Engineer: Which surface of the target does this antibody Fv cover?

Analyst: A patch of strands and adjoining loops on the RlpA-like double-psi beta-barrel domain-containing protein of Steinernema hermaphroditum. Binding has not been measured, so all structures and effects here are computed predictions.

Engineer: The target sequence is MFRPLLFVLAIAASTLTAFEFGEEYDGDFTYYDNSGYGACGSEINAAEEDLVAVSASFWTSDNTNNDPLCENVCVEVSYNGNSITVPVKDKCPSCEKQHLDLSKSAFEQLADIDVGHVYGAKWSFQRC

The starting Fv, numbered sequentially along each chain, is VH: EVQLVESGGGLVQPGGSLRLSCAASGFTFSDHGMVWVRQAPGKGLEWVAFISSDGDNKYYADTMKGRFTISRDNSKNTLYLQMNSLRAEDTAVYYCTRNSGPDFDKTVWGQGTLVTVSS VL: DIQMTQSPSSLSASVGDRVTITCSASSSIHYVYWYQQKPGKSPKPWIYRTSKLASGVPSRFSGSGSGTDFTLTISSLQPEDFATYYCQHDWDFPFTFGQGTKVEIK

In silico complex, binder last:
């Protein structure tokens, strides 16, 4: 008399992220022009390099250098018929989820720098 | 113009409860995170709590955790602070402020509402 | 939690003096925010993102710093500048304030 065989289903552990590729935000953007080390651990110059800082709410790792956002993640931003794609390299702790802090060079591709804060943009996370 | 108006302060006994309100006008309330900050008489500013624009994320200073609850009703443009198990050291003016991100021209503060916890 | 320590806690100065207030964070941050508060009034945003003046702030004010050490400087103190100044970080919750620096008439 055989006992029923117990199947142990191995569930693969998945990495939890606080963001999804392709999820579109109706949002806004500002710019910054600071230099130094970004949250991903690379040296950045936001005045001259295209990059973005995204809300702290999307960062999940205690060491931000190891965050999933630092692994080939970009943001595509559309405004007024123009679109750019820029790498995530920094954290914006005071930004709401829909608010992007673009590098100055990235901002200038979408709007006049004198505007400073642009509303009515659409953006999403994308693979670079 | 942007305005924040706090209300609901008053005199309350230790162990009591009070609910503060902050009415917002002149901006799209649902686009902004909100903060409570307090100041005891003659003392410095103390950060109390934050709530995200959609209300999904809430953070508290350690000394208020478990006793205070921040909430919002975006349909009424109103921020709330539920304060329970009040202590004498909670006596302060309570301000609401708008979180406007890193490059915003100004953070807006209300006028404050006084909470006095005394027997 | 990140602690913000201001120095000095108070100072006395004369009109025309150069005043420097420091703010030190217990760990590295990107930005500091400064507020001015006069007695009986709500705090006013004064300097944001370390070095940018809020609207209406006189050009005699400046902010600088990076990492853990930040300063607010008044190049030539005026009568209306006597107030208490607070720094704040926004790097991780809770976004703590410094204890304040009271600038008084000498």

What does light-chain D90F, in CDR-L3, do?

Analyst: It is predicted to weaken binding greatly. Light-chain Asp90 hydrogen-bonds to target Ser94 and rests against it. Phenylalanine cannot make that bond and may be too bulky, though the mutant has no reliable pose to inspect. The starting design remains the parent, the best design so far.

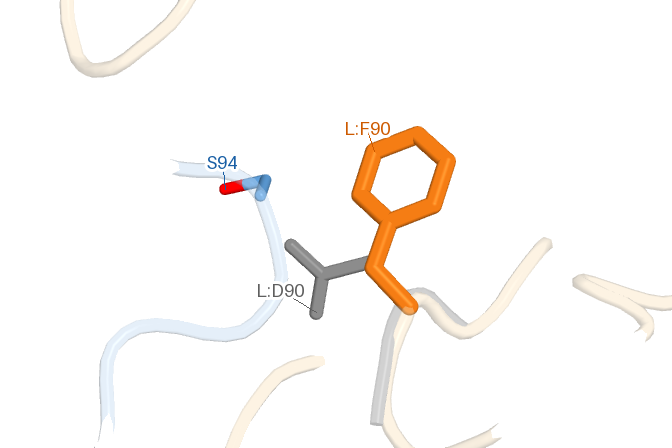
Light-chain D90F overlaid on the parent's pose near target Ser94, with the old side chain gray, the new one orange and target residues blue. The close-ups each come from a single predicted structure, whose polar contacts are dashed; the discussion ignores those that don't recur across predictions.

Engineer: What about heavy-chain G33Y, S52T, P102Y and D103Y?

Analyst: Together they are predicted to be strongly deleterious, and are dropped. In the parent's heavy chain, the Gly33 backbone bonds to target Glu96, and Pro102 sits against target Cys92, Cys95, His99 and Asp101, while heavy-chain Ser52 and Asp103 make only marginal contact. The mutant cannot be placed with confidence. The tyrosines may crowd the interface, but no single substitution can be blamed.

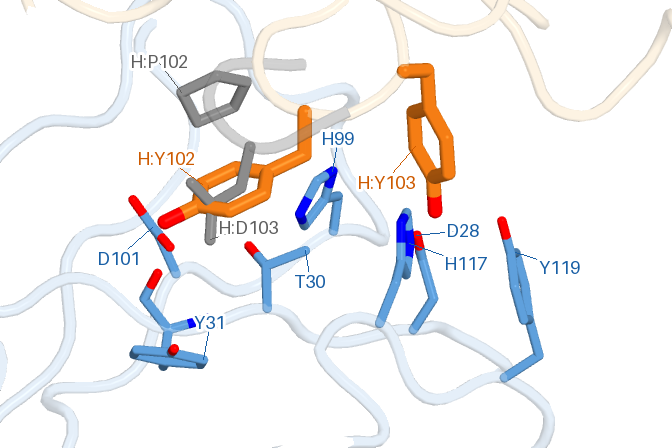
Heavy-chain P102Y and D103Y overlaid on the parent's pose near target Thr30, His99 and Asp101.

Engineer: And heavy-chain G33S with light-chain I29V?

Analyst: This pair is predicted to improve binding and becomes the parent. In CDR-H1, Ser33 keeps the backbone bond to target Glu96 and adds another through its hydroxyl, a good partner for a carboxylate. Light-chain position 29 has no steady contact either way. Light-chain His30 gains a bond to target Asn34, while heavy-chain Ser53 loses its backbone bond to Glu96. The new serine is a plausible cause, but is not isolated.

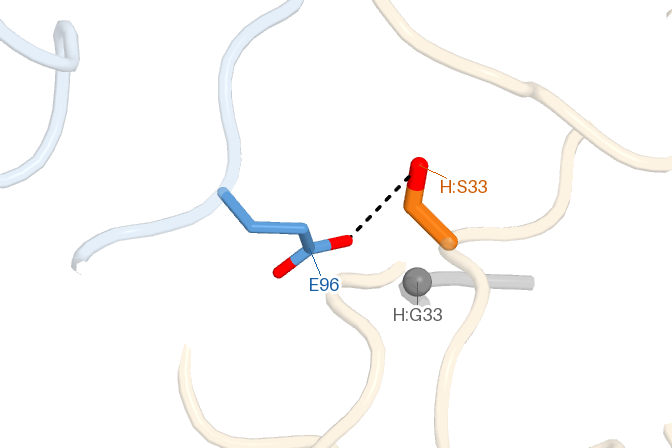
Heavy-chain G33S beside target Glu96.

Engineer: How does light-chain Y31H fare?

Analyst: It is predicted to impair binding, so the parent stays. This CDR-L1 tyrosine lies against target Tyr32 and Asn34, whereas the smaller histidine reaches only Asn34. The lost aromatic contact may outweigh new packing between heavy-chain Pro102 and target Asp101.

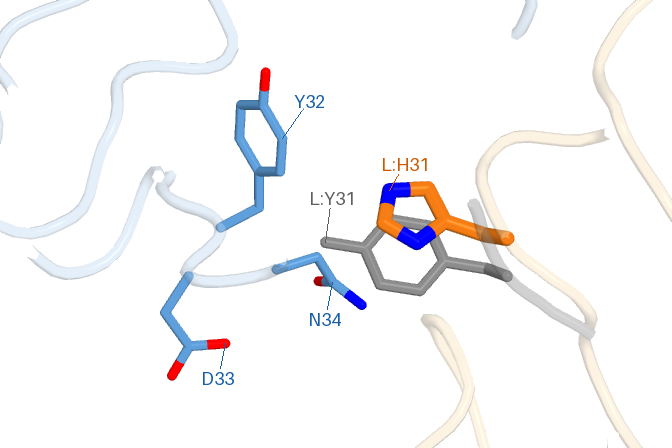
Light-chain Y31H with target Tyr32, Asp33 and Asn34.

Engineer: Suppose heavy-chain S33A and P102Q come with light-chain D90I and F95Y?

Analyst: The combination is predicted to weaken binding sharply and is discarded. Alanine removes the hydroxyl that bonds to target Glu96, and isoleucine the carboxylate that bonds to target Ser94. The other substitutions alter residues that contact target Thr30, Cys95, His99 and Pro93. With no dependable pose, their shares are unknown.

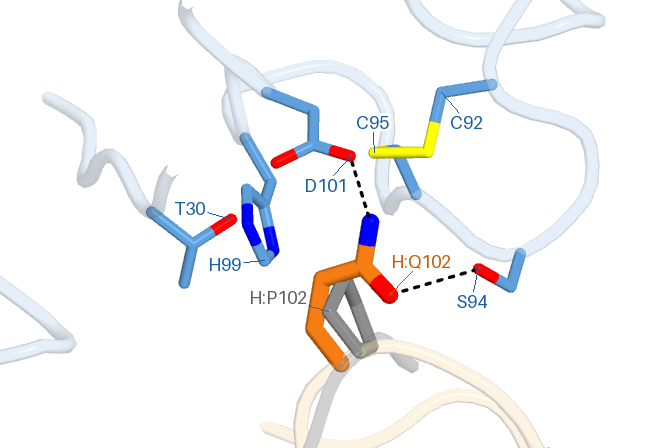
Heavy-chain P102Q among target Thr30, Cys95, His99 and Asp101.

Engineer: What of heavy-chain K106T plus light-chain W91Q?

Analyst: That mutant is predicted to be beneficial, and both substitutions carry forward. Heavy-chain position 106 has no stable contact before or after. Light-chain Trp91 leans on target Asp90 and Lys91, while glutamine only grazes target Pro93. Light-chain Asp90 and Phe95 gain packing against target Ser94, but heavy-chain Ser53 and light-chain His30 lose their hydrogen bonds. These mixed changes do not clearly explain the gain.

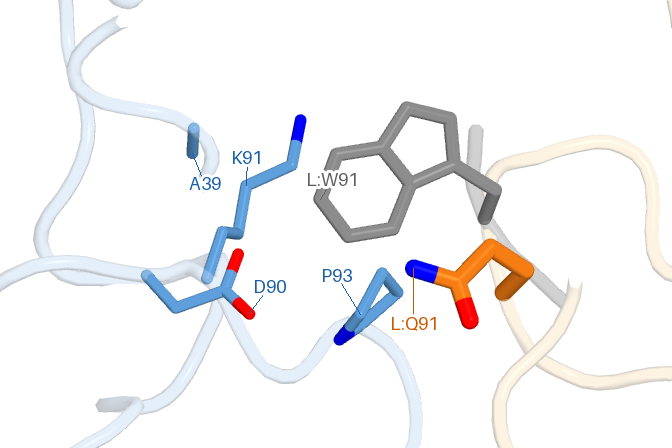
Light-chain W91Q near target Asp90, Lys91 and Pro93.

Engineer: And heavy-chain Y59M with P102T?

Analyst: They are predicted to impair binding severely, and neither is kept. In CDR-H2, methionine loses the tyrosine's faint contact with target Ala56. In CDR-H3, threonine hydrogen-bonds to target His99, where proline merely packs. Proline's rigid ring may help shape the loop, but the contacts alone do not account for so large a loss.

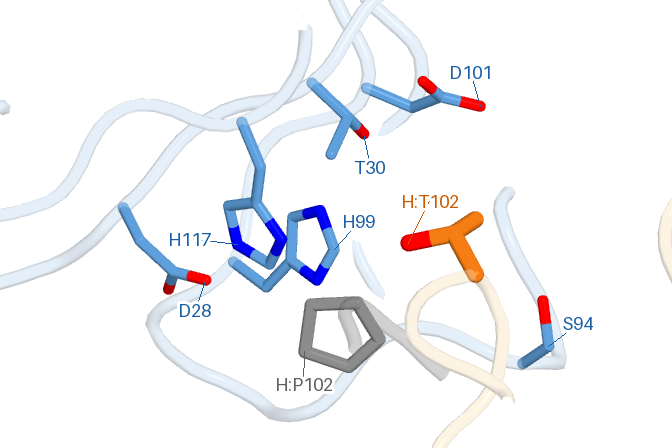
Heavy-chain P102T near target Thr30, His99 and Asp101.

Engineer: What happens with heavy-chain N99I and light-chain H30R, Y31H and D92M?

Analyst: This set is predicted to strengthen binding and gives the new parent. The pose shifts. Where light-chain His30 touches target Tyr32 and Asn34, Arg30 lies along target Tyr32 and Cys92 and forms a salt bridge with target Asp101. Light-chain His31 retains contact with Tyr32 and bonds to Asp101. Heavy-chain Ile99 trades a bond to the target Ser94 backbone for packing, and light-chain Met92 gives up a salt bridge with target Lys91, just brushing Pro93.

Light-chain Ser28 and Val29 gain bonds to target Asn34, Ser28 also to target Ser35, while light-chain Arg49 loses its links to target Tyr31 and Asp101. Y31H, unfavorable alone earlier, may depend on its neighbors or simply be offset by them.

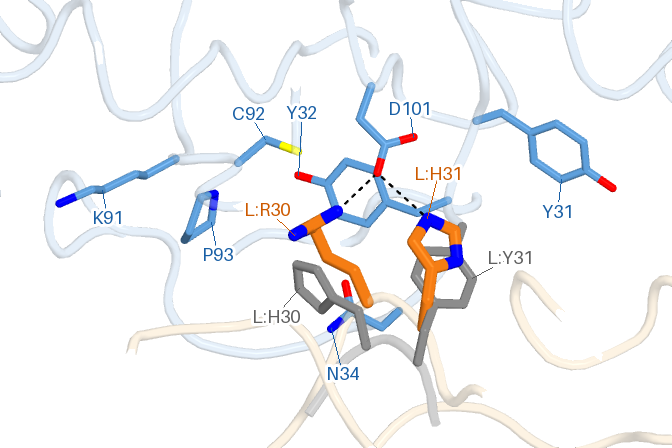
Light-chain H30R and Y31H with target Tyr32, Asn34, Cys92 and Asp101.

Engineer: What does heavy-chain D105H do?

Analyst: It is predicted to be highly deleterious, leaving the parent unchanged. This CDR-H3 aspartate packs against target His117 and hydrogen-bonds to it. No trustworthy pose emerges with histidine, suggesting that the short acidic side chain suits His117 better than another imidazole.

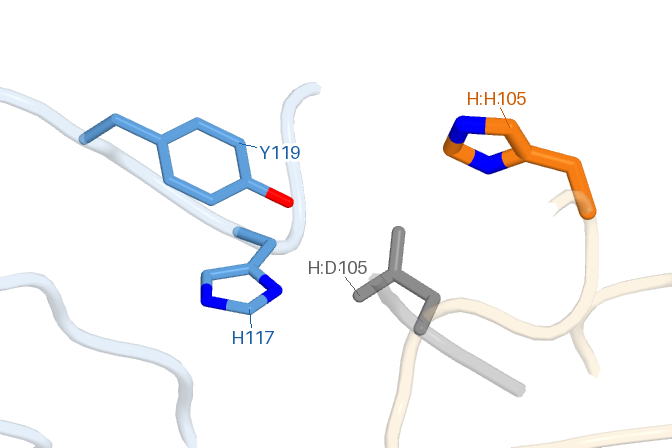
Heavy-chain D105H overlaid on the parent's pose near target His117 and Tyr119.

Engineer: And light-chain R30M?

Analyst: Methionine is predicted to weaken binding greatly and is rejected. It could mimic arginine's packing against target Tyr32 and Cys92, but not the salt bridge with target Asp101. Charge therefore probably matters, although the mutant's placement is uncertain.

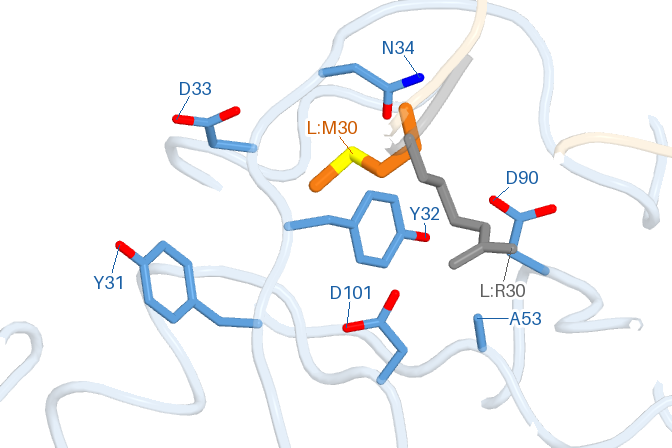
Light-chain R30M overlaid on the parent's pose near target Tyr32 and Asp101.

Engineer: How about heavy-chain F50D?

Analyst: It is predicted to impair binding heavily, so phenylalanine stays. This CDR-H2 ring only skims target Pro93, and aspartate makes no lasting contact. The pose moves, with heavy-chain Ile99 leaving target Ser94 and light-chain Arg30 gaining a bond to the target Lys91 backbone. The ring may support nearby loops in a way a small charged group cannot.

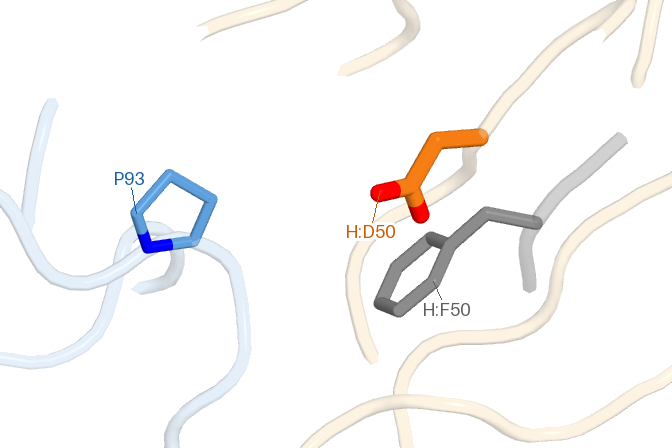
Heavy-chain F50D beside target Pro93.

Engineer: And heavy-chain F104E?

Analyst: The substitution is predicted to improve binding and joins the parent. At this CDR-H3 position, both phenylalanine and glutamate make only glancing contact with target His117 and Tyr119, so the contacts leave the gain unexplained.

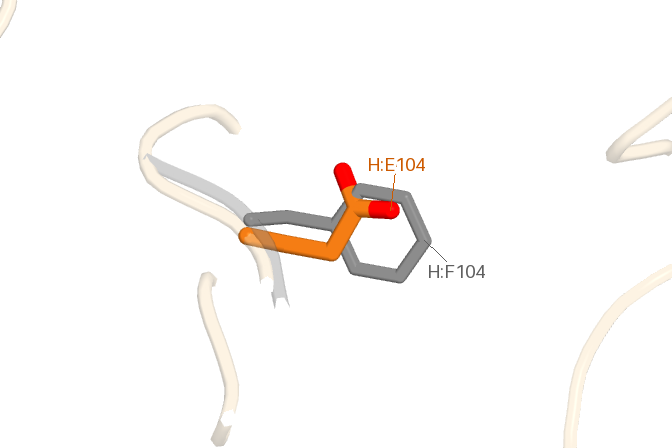
Heavy-chain F104E, with no target residue close enough to be drawn.

Engineer: What about light-chain V29I with R30H?

Analyst: These reversions are predicted to be strongly deleterious and are not kept. Light-chain Val29 bonds to target Asn34 through its backbone, as isoleucine could in principle. Histidine, shorter than arginine and mostly neutral, probably cannot maintain the salt bridge to target Asp101. The mutant has no convincing pose, and the effects are not separated.

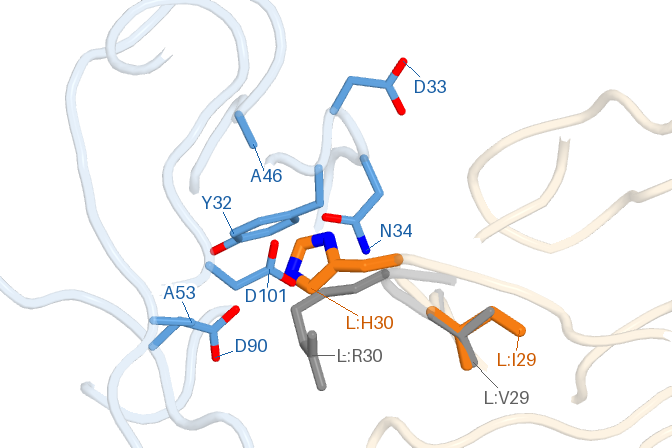
Light-chain R30H and V29I overlaid on the parent's pose near target Tyr32, Asn34 and Asp101.

Engineer: And heavy-chain D31K and T106K with light-chain R30H and H31F?

Analyst: They are predicted to weaken binding by a wide margin, and the parent stands. Heavy-chain Asp31 scarcely reaches target Glu96, and heavy-chain Thr106 has no steady contact. The light-chain substitutions replace both partners of target Asp101, a plausible cause, though no reliable pose confirms it.

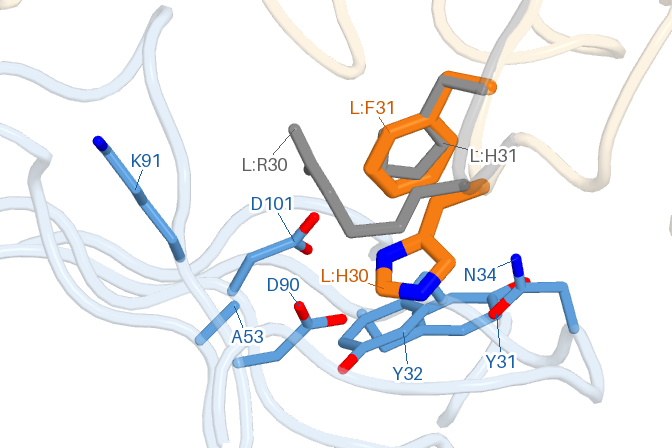
Light-chain R30H and H31F overlaid on the parent's pose near target Tyr32 and Asp101.

Engineer: Which design comes out best?

Analyst: The one carrying heavy-chain G33S, N99I, F104E and K106T with light-chain I29V, H30R, Y31H, W91Q and D92M. It is predicted to bind far better than the start, with a confidently modelled interface. Its sequence is VH: EVQLVESGGGLVQPGGSLRLSCAASGFTFSDHSMVWVRQAPGKGLEWVAFISSDGDNKYYADTMKGRFTISRDNSKNTLYLQMNSLRAEDTAVYYCTRISGPDEDTTVWGQGTLVTVSS VL: DIQMTQSPSSLSASVGDRVTITCSASSSVRHVYWYQQKPGKSPKPWIYRTSKLASGVPSRFSGSGSGTDFTLTISSLQPEDFATYYCQHDQMFPFTFGQGTKVEIK

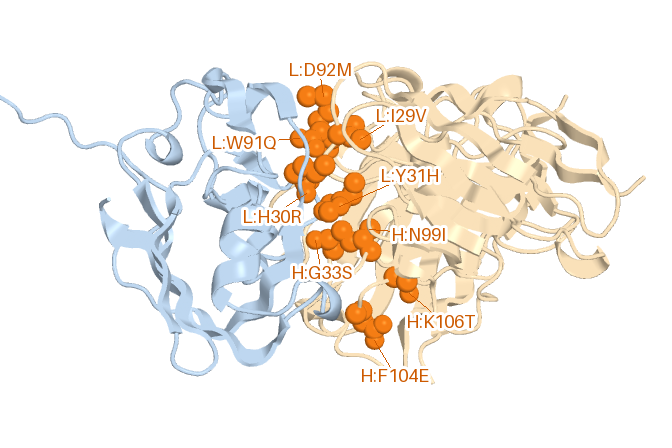
The final complex, target pale blue and binder pale orange, with side chains that differ from the start as orange spheres.

Engineer: So what does this target want from a binder?

Analyst: The predictions favor light-chain Arg30 and His31, pairing positive charge and hydrogen bonding at target Asp101 with packing against target Tyr32. They favor small hydroxyls at heavy-chain 33 and 53 for target Glu96, and aspartates at heavy-chain 105 for target His117 and light-chain 90 for target Ser94. Hydrophobic heavy-chain Ile99 and light-chain Phe93 and Phe95 cover target Pro93 and Ser94, while light-chain Ser28, Ser66 and the Val29 backbone bond to the target loop from Asp33 to Ser35.

They disfavor removing the charge of light-chain Arg30, putting rings in place of those aspartates, or making heavy-chain Phe50 acidic. Replacing heavy-chain Pro102 also looks risky, though that evidence comes only from combined substitutions.